Q: A phenylalanine sits in a loop of the target, PTS glucose transporter subunit IIA from Lactobacillaceae, at a site it shares with methionines, histidines and acidic residues. A 63-residue minibinder is modelled against it.

The target sequence is: MNLFSRKKKELVLNAIADGTILPLEQVADAVFSTKMMGDGYAINPTDGQVYAPVAGTISSIFPTKHALGITTDGGIELLLHLGLDTVELAGAPFTIHVEEGETVTVDQLLVDIDLPALTVANKASTCMVIITNMDQVKKLSTPVVADVTHGTTVQTVTL

The starting binder is: QLKLIKKILKYFKKFKFKSNIQPAIAFTFFYETKLKKLLKDKEITEEELFKEAEKLLEEVSKR

Predicted structure:
């Protein structure tokens, strides 16, 4: 068996947090729910620890810490968006544990979100994992609405 | 409104950043801090929206 065959290559997207998985279509912001930014899944976290959904390189961390980019060795680009409308909090609810350029393993702790702070600020804690270069993806499985622990398989990406 | 947002997103994807900022992340920053509010202004023009987008992209790209 050729383990490097592109015809059989799959990428697994793990749950980034403990919480409830939902389809992107149910996110309360049309830019995300219409998949304008790409396709993937959303999660309503029950705990503030956010973990890597894949192994890869941290390609970008924005100064407001509301979003991170991860690029896999195969060139799949992921946007991890933390909460909705959290940019105005200027990074206050987020503690980043990684740096741009760092190689991470799947399920590695990336961010702690102060969920009580989001509640006090009246911000939704919904996070999203979005593939921004869907033209590199042959098929993306449909996420099932379920309560999960971090590291649970959420979607399989066929390349 | 979604068509205009999509046009601005395409503009972000073509922008030449001087740093390692990903266009998608820069767009979410613009969307959440500026664009949502600007779209509520009934008198704002598409040209004015793109000028605001360009202004923000230049500031972000200096980081």

What kind of evidence do we have?

A: All structures and binding effects here are computed predictions, not measurements. Each design mutates the binder and is compared with the current lead, the best design so far.

Q: The first design changes Thr28 to Ser and Lys36 to Asn in helix 2. Thr28 touches target Phe32 and His81 and hydrogen-bonds to His66, while Lys36 forms salt bridges with target Asp29 and Asp85. Is binding tighter, looser or the same?

A: Looser, by prediction, so the starting binder stays. Ser28 touches only target Phe62, and Asn36 has no lasting partner. Losing the salt bridges or the threonine's contacts could each be responsible.

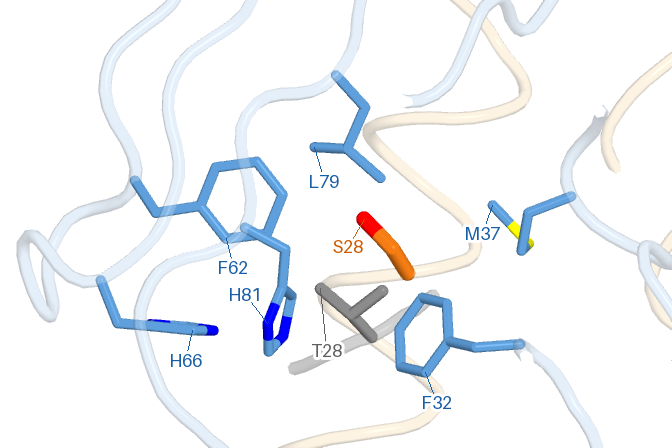
Thr28 to Ser is shown near target Phe32, His66 and His81, with the old side chain gray, the new one orange and target residues blue. Only one of the repeated predictions is pictured each time, with dashes for its possible hydrogen bonds; the discussion ignores those that don't recur across predictions.

Q: Ile21 to Leu comes with Phe29 to Leu. Both old residues touch target Phe62, and Phe29 also meets target Thr64 and Val87. How does affinity compare?

A: It is predicted to outperform the start and becomes the current lead. Leu21 makes no steady contact and Leu29 keeps only target Phe62. Elsewhere, binder Gln22 gains a hydrogen bond to target Thr71, and binder Ala24 reaches target Thr132. The fit may improve overall, but neither mutation can be credited alone.

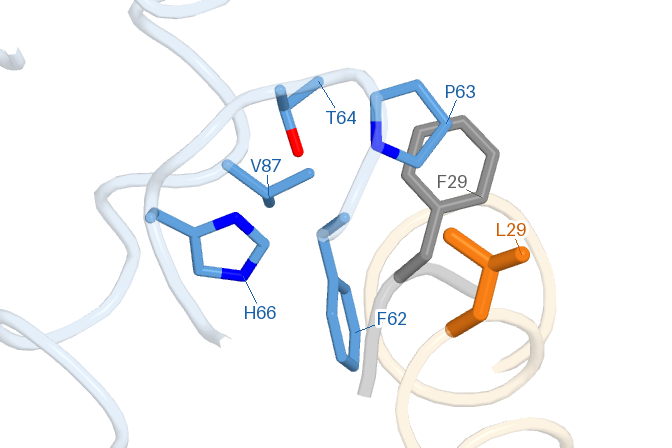
Phe29 to Leu is shown near target Phe62, Thr64 and Val87.

Q: Gln22, in a binder loop, has that hydrogen bond and rests against target Glu77. Is Gln22 to Lys beneficial, detrimental or neutral?

A: Neutral in the prediction, so it is not kept. Lysine forms a salt bridge with target Glu77, which plausibly offsets the lost hydrogen bond.

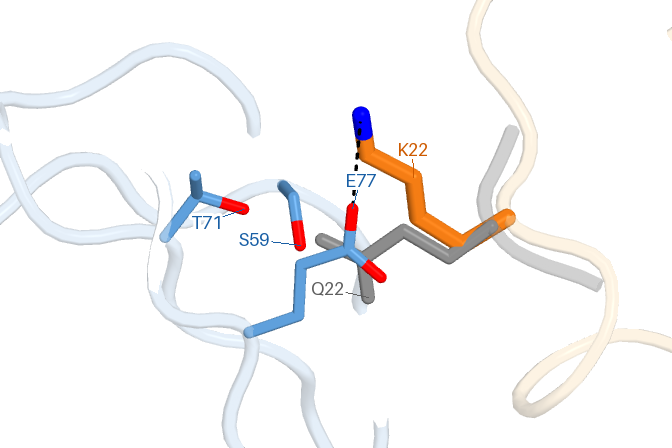
Gln22 to Lys is shown near target Thr71 and Glu77.

Q: Lys6, in helix 1, lies against target Met36. Could Lys6 to Tyr weaken the interaction?

A: Unlikely; predicted binding stays similar, and the current lead stands. Tyrosine touches the same methionine, and its ring finds no further partner.

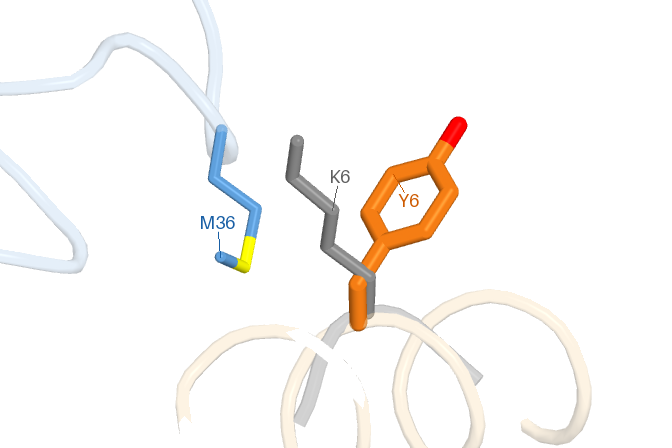
Lys6 to Tyr is shown beside target Met36.

Q: Evaluate Ile25 to Met with Ile44 to Met. Ile25, in helix 2, touches target Phe62, while Ile44 is a loop residue with no steady target contact.

A: The pair probably matches the current lead and is not kept. Met25 adds target Leu68, Gly69 and Leu79, and Met44 adds nothing. The longer reach brings no evident gain.

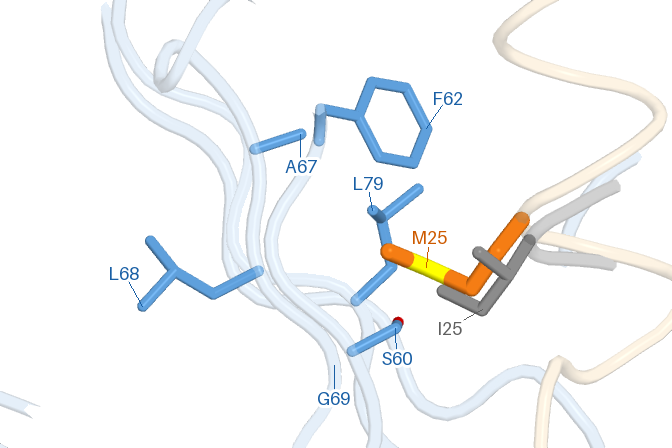
Ile25 to Met is shown near target Phe62, Leu68, Gly69 and Leu79.

Q: Next are Tyr31 to Arg and Glu32 to Asn in helix 2. Tyr31 hydrogen-bonds to target Asp29 and touches Val31; Glu32 hydrogen-bonds to target His66 and His81 and touches Val87. Tighter, looser or the same?

A: Far looser, by prediction, and both are dropped. The binder can no longer be placed reliably, so its new contacts are unknown. The old hydrogen bonds may help fix its position.

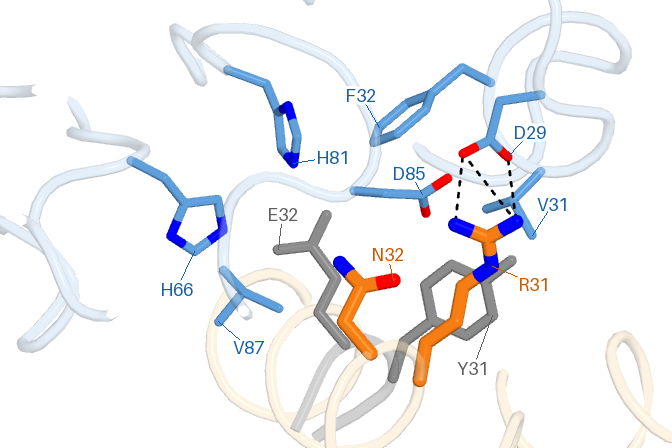
Tyr31 to Arg and Glu32 to Asn are shown near target Asp29, His66 and His81.

Q: How does Leu29 to Val with Glu32 to Asn compare with the current lead, where Leu29 touches target Phe62 and Glu32 bonds to both target histidines?

A: It falls short in predicted affinity and is dropped. The binder shifts, with Val29 still on target Phe62 and Asn32 touching only target Val87. The shorter, uncharged asparagine seems a poor partner for the histidines, though valine may share the blame.

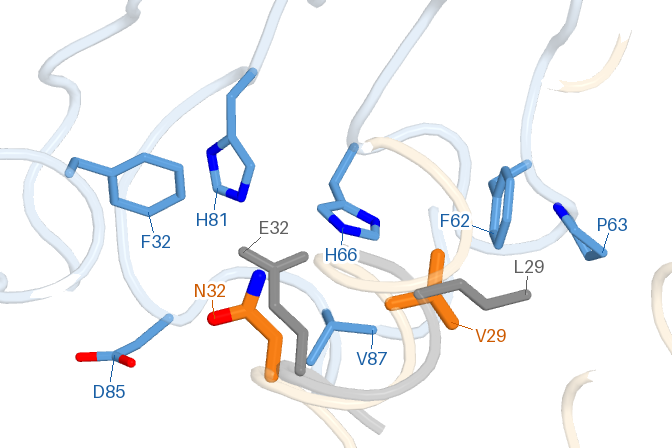
Leu29 to Val and Glu32 to Asn are shown near target Phe62, His66, His81 and Val87.

Q: Choose a label for Tyr31 to Gln with Glu32 to Asn, replacing the residues that bond to target Asp29, His66 and His81.

A: Strongly detrimental in the prediction, so the current lead stays. No dependable binding arrangement emerges. Both designs that replace Tyr31 along with Glu32 suffer large losses, which suggests the tyrosine matters, although it is never changed alone.

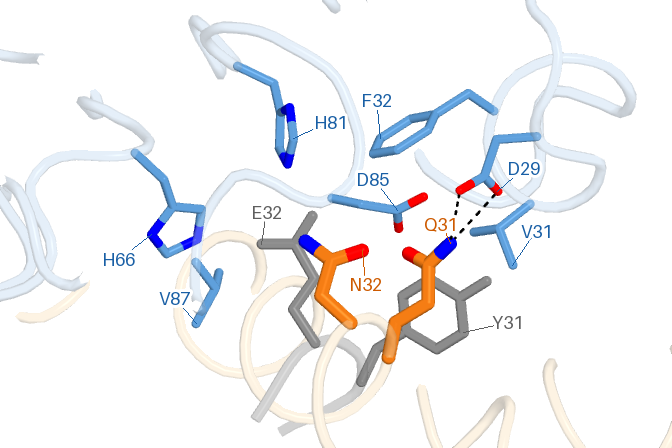
Tyr31 to Gln and Glu32 to Asn are shown near target Asp29, Val31, His66 and His81.

Q: Could Asn20 to Lys with Ala24 to Ser weaken the interaction? Asn20, in a loop, has no regular target partner, and Ala24, in helix 2, touches target Thr132.

A: Unlikely; the pair is predicted to strengthen it, and both join the current lead. Ser24 still touches target Thr132 and Lys20 finds no partner, so the contacts do not explain the gain.

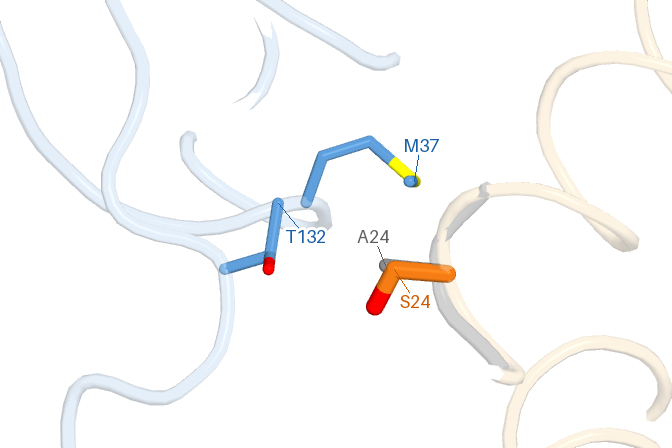
Ala24 to Ser is shown near target Met37 and Thr132.

Q: Evaluate Ser24 to Glu, at that same contact with target Thr132.

A: It probably underperforms the current lead, so serine stays. Glutamate keeps the contact and adds target Met37, but brings its negative charge close to target Glu77. Repulsion likely outweighs the extra packing.

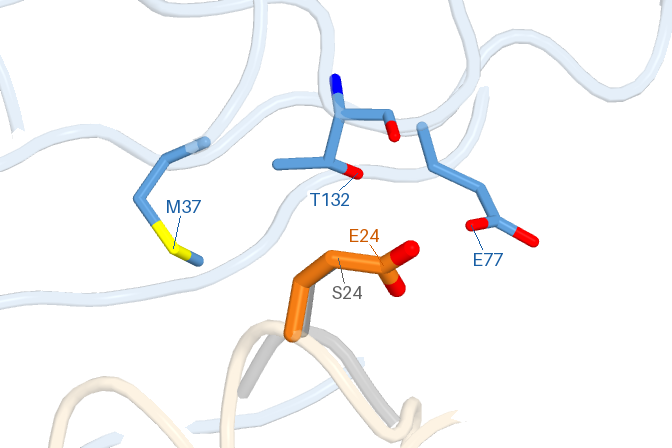
Ser24 to Glu is shown near target Met37, Glu77 and Thr132.

Q: What is the verdict on Gln22 to Leu, where glutamine bonds to target Thr71 and touches Glu77?

A: Looser predicted binding, so glutamine stays. Leucine still touches target Glu77, but its nonpolar side chain offers neither a hydrogen bond nor a salt bridge, which probably explains the loss.

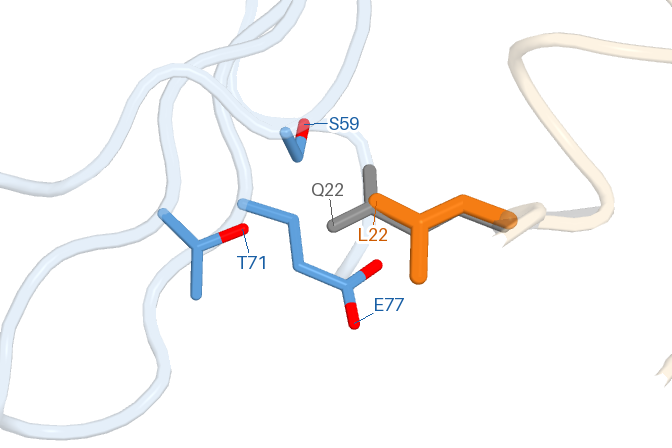
Gln22 to Leu is shown near target Thr71 and Glu77.

Q: In helix 1, Leu9 nestles against target Met36 and Met37, and Lys13 has no steady contact. How does Leu9 to Phe with Lys13 to Glu compare?

A: It falls far short in predicted affinity and is dropped. Phe9 meets both methionines, and binder Phe27 gains target Met36, so the contacts do not explain the loss. The ring may be too bulky, or the charge reversal may suit this acidic site poorly.

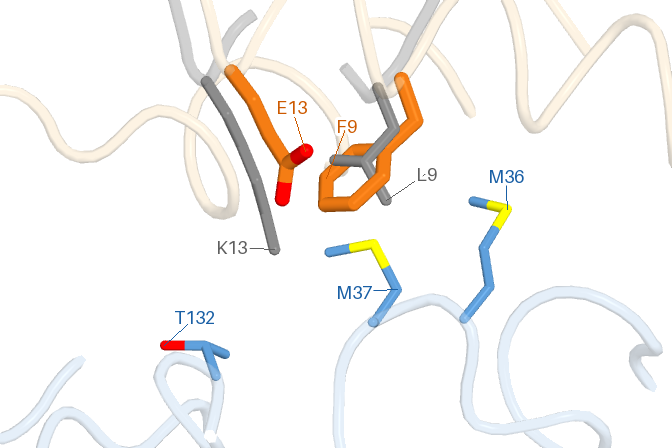
Leu9 to Phe and Lys13 to Glu are shown with target Met36, Met37 and Thr132.

Q: Which label fits Lys6 to Glu, at the contact with target Met36?

A: Neutral, as computed, and it is not kept. Glutamate preserves the contact, probably through the hydrocarbon part of its side chain, so charge seems unimportant here.

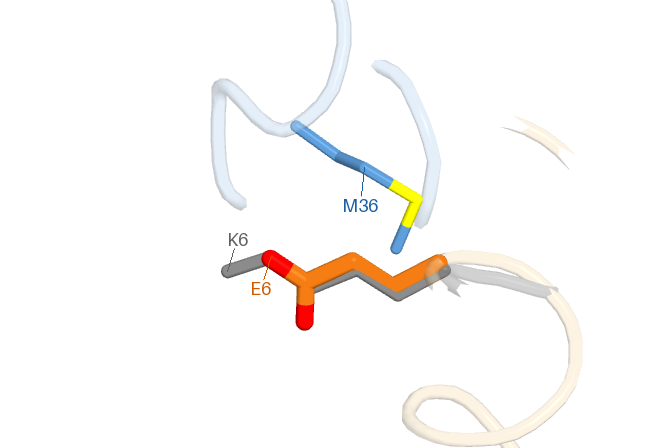
Lys6 to Glu is shown beside target Met36.

Q: Leu29 touches only target Phe62. Could Leu29 to Trp weaken the interaction?

A: Unlikely; it is expected to strengthen it, and this becomes the current lead. Tryptophan spans target Phe62, Pro63 and Thr64. Its broad, flat ring system probably covers more of that loop than leucine can.

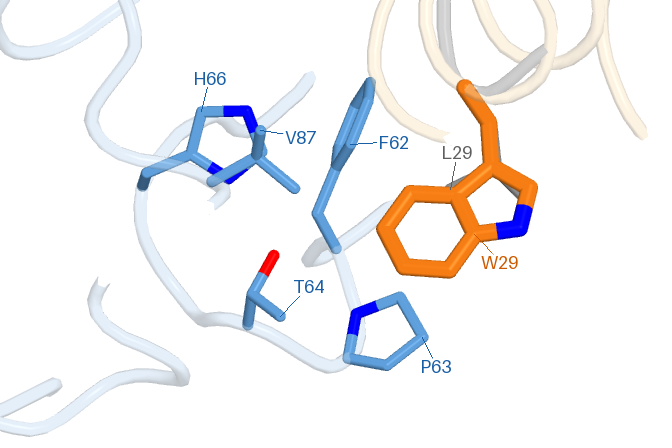
Leu29 to Trp is shown near target Phe62, Pro63 and Thr64.

Q: Evaluate Gln22 to Ala, again at the contacts with target Thr71 and Glu77.

A: It probably underperforms the current lead and is dropped. Alanine only grazes target Glu77 and loses the hydrogen bond. Taken with lysine and leucine, this suggests the position needs a polar interaction.

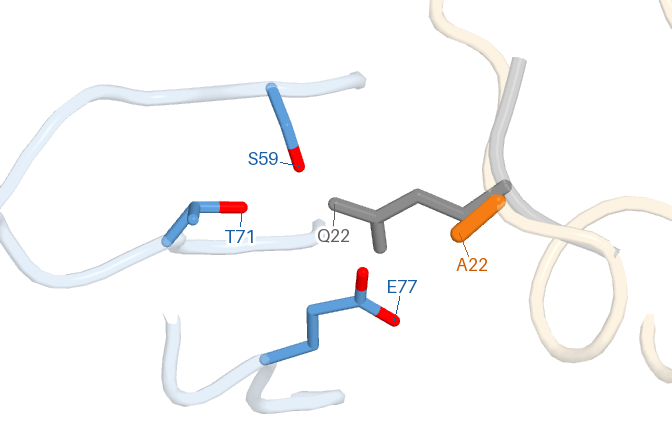
Gln22 to Ala is shown near target Thr71 and Glu77.

Q: Lys16 to Pro and Ile44 to Met change two loop residues, neither in steady contact with the target. Tighter, looser or the same?

A: Looser, by prediction, so neither is kept. The new residues also lack target partners, leaving the result unexplained by contacts. Proline may restrict the loop's backbone unfavorably, but it is not tried alone.

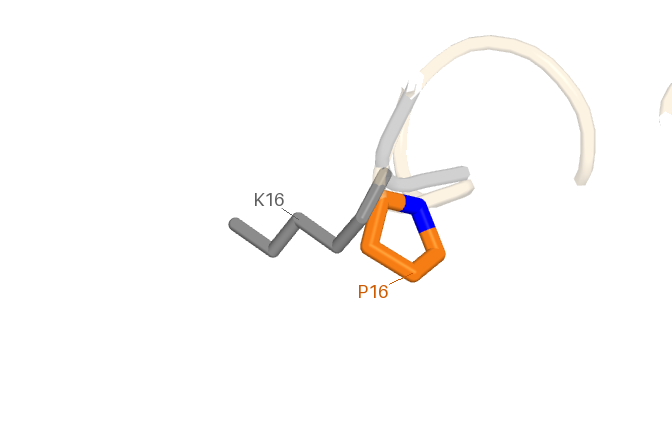
Lys16 to Pro is shown with no target residue close enough to draw.

Q: How does Ile25 to Met alone compare with the current lead, whose isoleucine touches target Phe62?

A: It matches it closely in predicted affinity, so isoleucine stays. Methionine adds target Gly69 and Leu79, but the cost of ordering a more flexible side chain may cancel the benefit.

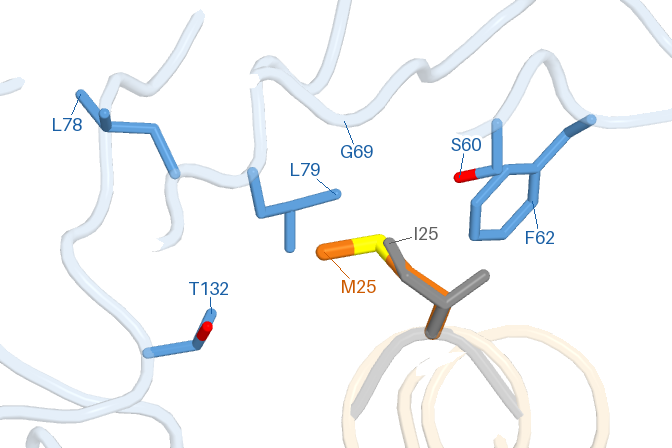
Ile25 to Met is shown near target Phe62, Gly69 and Leu79.

Q: Is Lys6 to Arg, against target Met36, beneficial, detrimental or neutral?

A: Neutral in the model, and lysine stays. Arginine keeps the same contact, as tyrosine and glutamate do, so quite different side chains seem to serve.

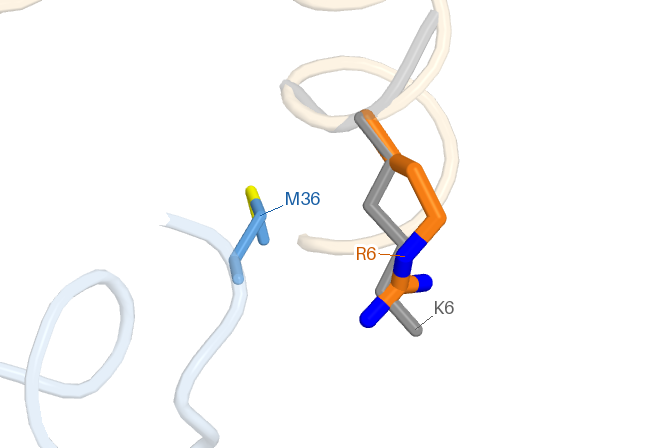
Lys6 to Arg is shown beside target Met36.

Q: In the current lead, Thr28 touches target Phe62. Could Thr28 to Val weaken the interaction?

A: Unlikely; predicted binding stays similar, and threonine is retained. Valine keeps that contact and adds target Phe32 and Met37. The two side chains have similar branched shapes, so the hydroxyl appears dispensable here.

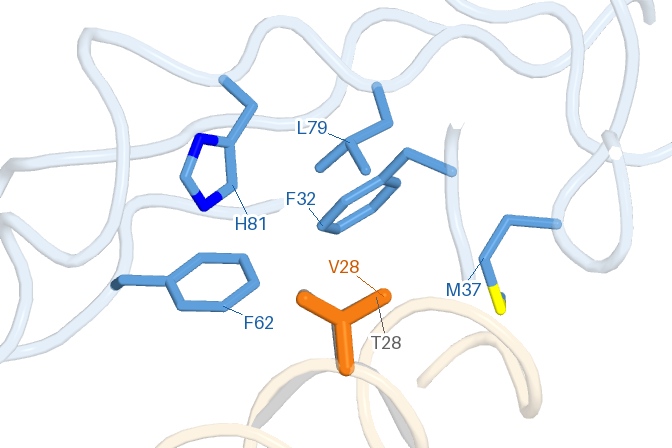
Thr28 to Val is shown near target Phe32, Met37 and Phe62.

Q: Which design is best overall?

A: The one carrying Asn20 to Lys, Ile21 to Leu, Ala24 to Ser and Phe29 to Trp, the last reached by way of leucine. It is predicted to bind far better than the start, and its interface is modelled with confidence.

Its sequence is: QLKLIKKILKYFKKFKFKSKLQPSIAFTWFYETKLKKLLKDKEITEEELFKEAEKLLEEVSKR

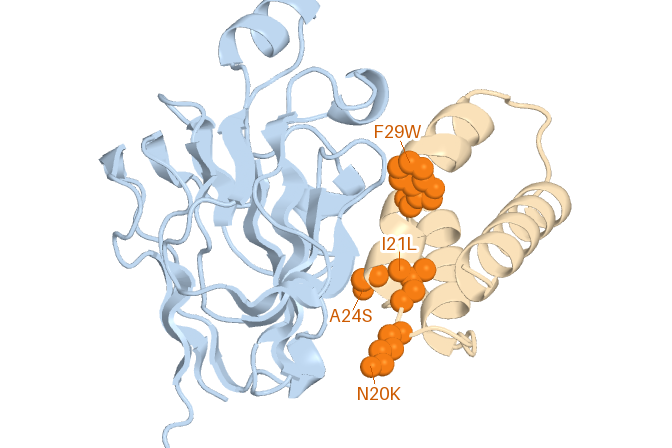
The final complex is shown with the target pale blue, the binder pale orange and side chains that differ from the start as orange spheres.

Q: What does this target want from a binder?

A: The predictions favor nonpolar packing combined with well-placed polar partners, mostly from helix 2. Binder positions 25, 28 and 29 gather on target Phe62, with isoleucine or methionine at 25, threonine or valine at 28, and tryptophan preferred to leucine at 29. Binder Leu2, Ile5, Leu9 and Phe27 cover the patch around target Met36 and Met37, while binder position 6 accepts either charge or a ring.

On the polar side, they favor glutamine or lysine at binder position 22 and a small residue such as serine at 24. They also support keeping binder Tyr31 for target Asp29, binder Glu32 for target His66 and His81, and binder Lys36 for target Asp29 and Asp85, although that evidence comes from paired mutations.

They disfavor a nonpolar side chain at binder position 22, a negative charge at 24, and the pair that puts proline at 16. The largest predicted losses come from replacing Tyr31 and Glu32 together, or from combining Leu9 to Phe with Lys13 to Glu.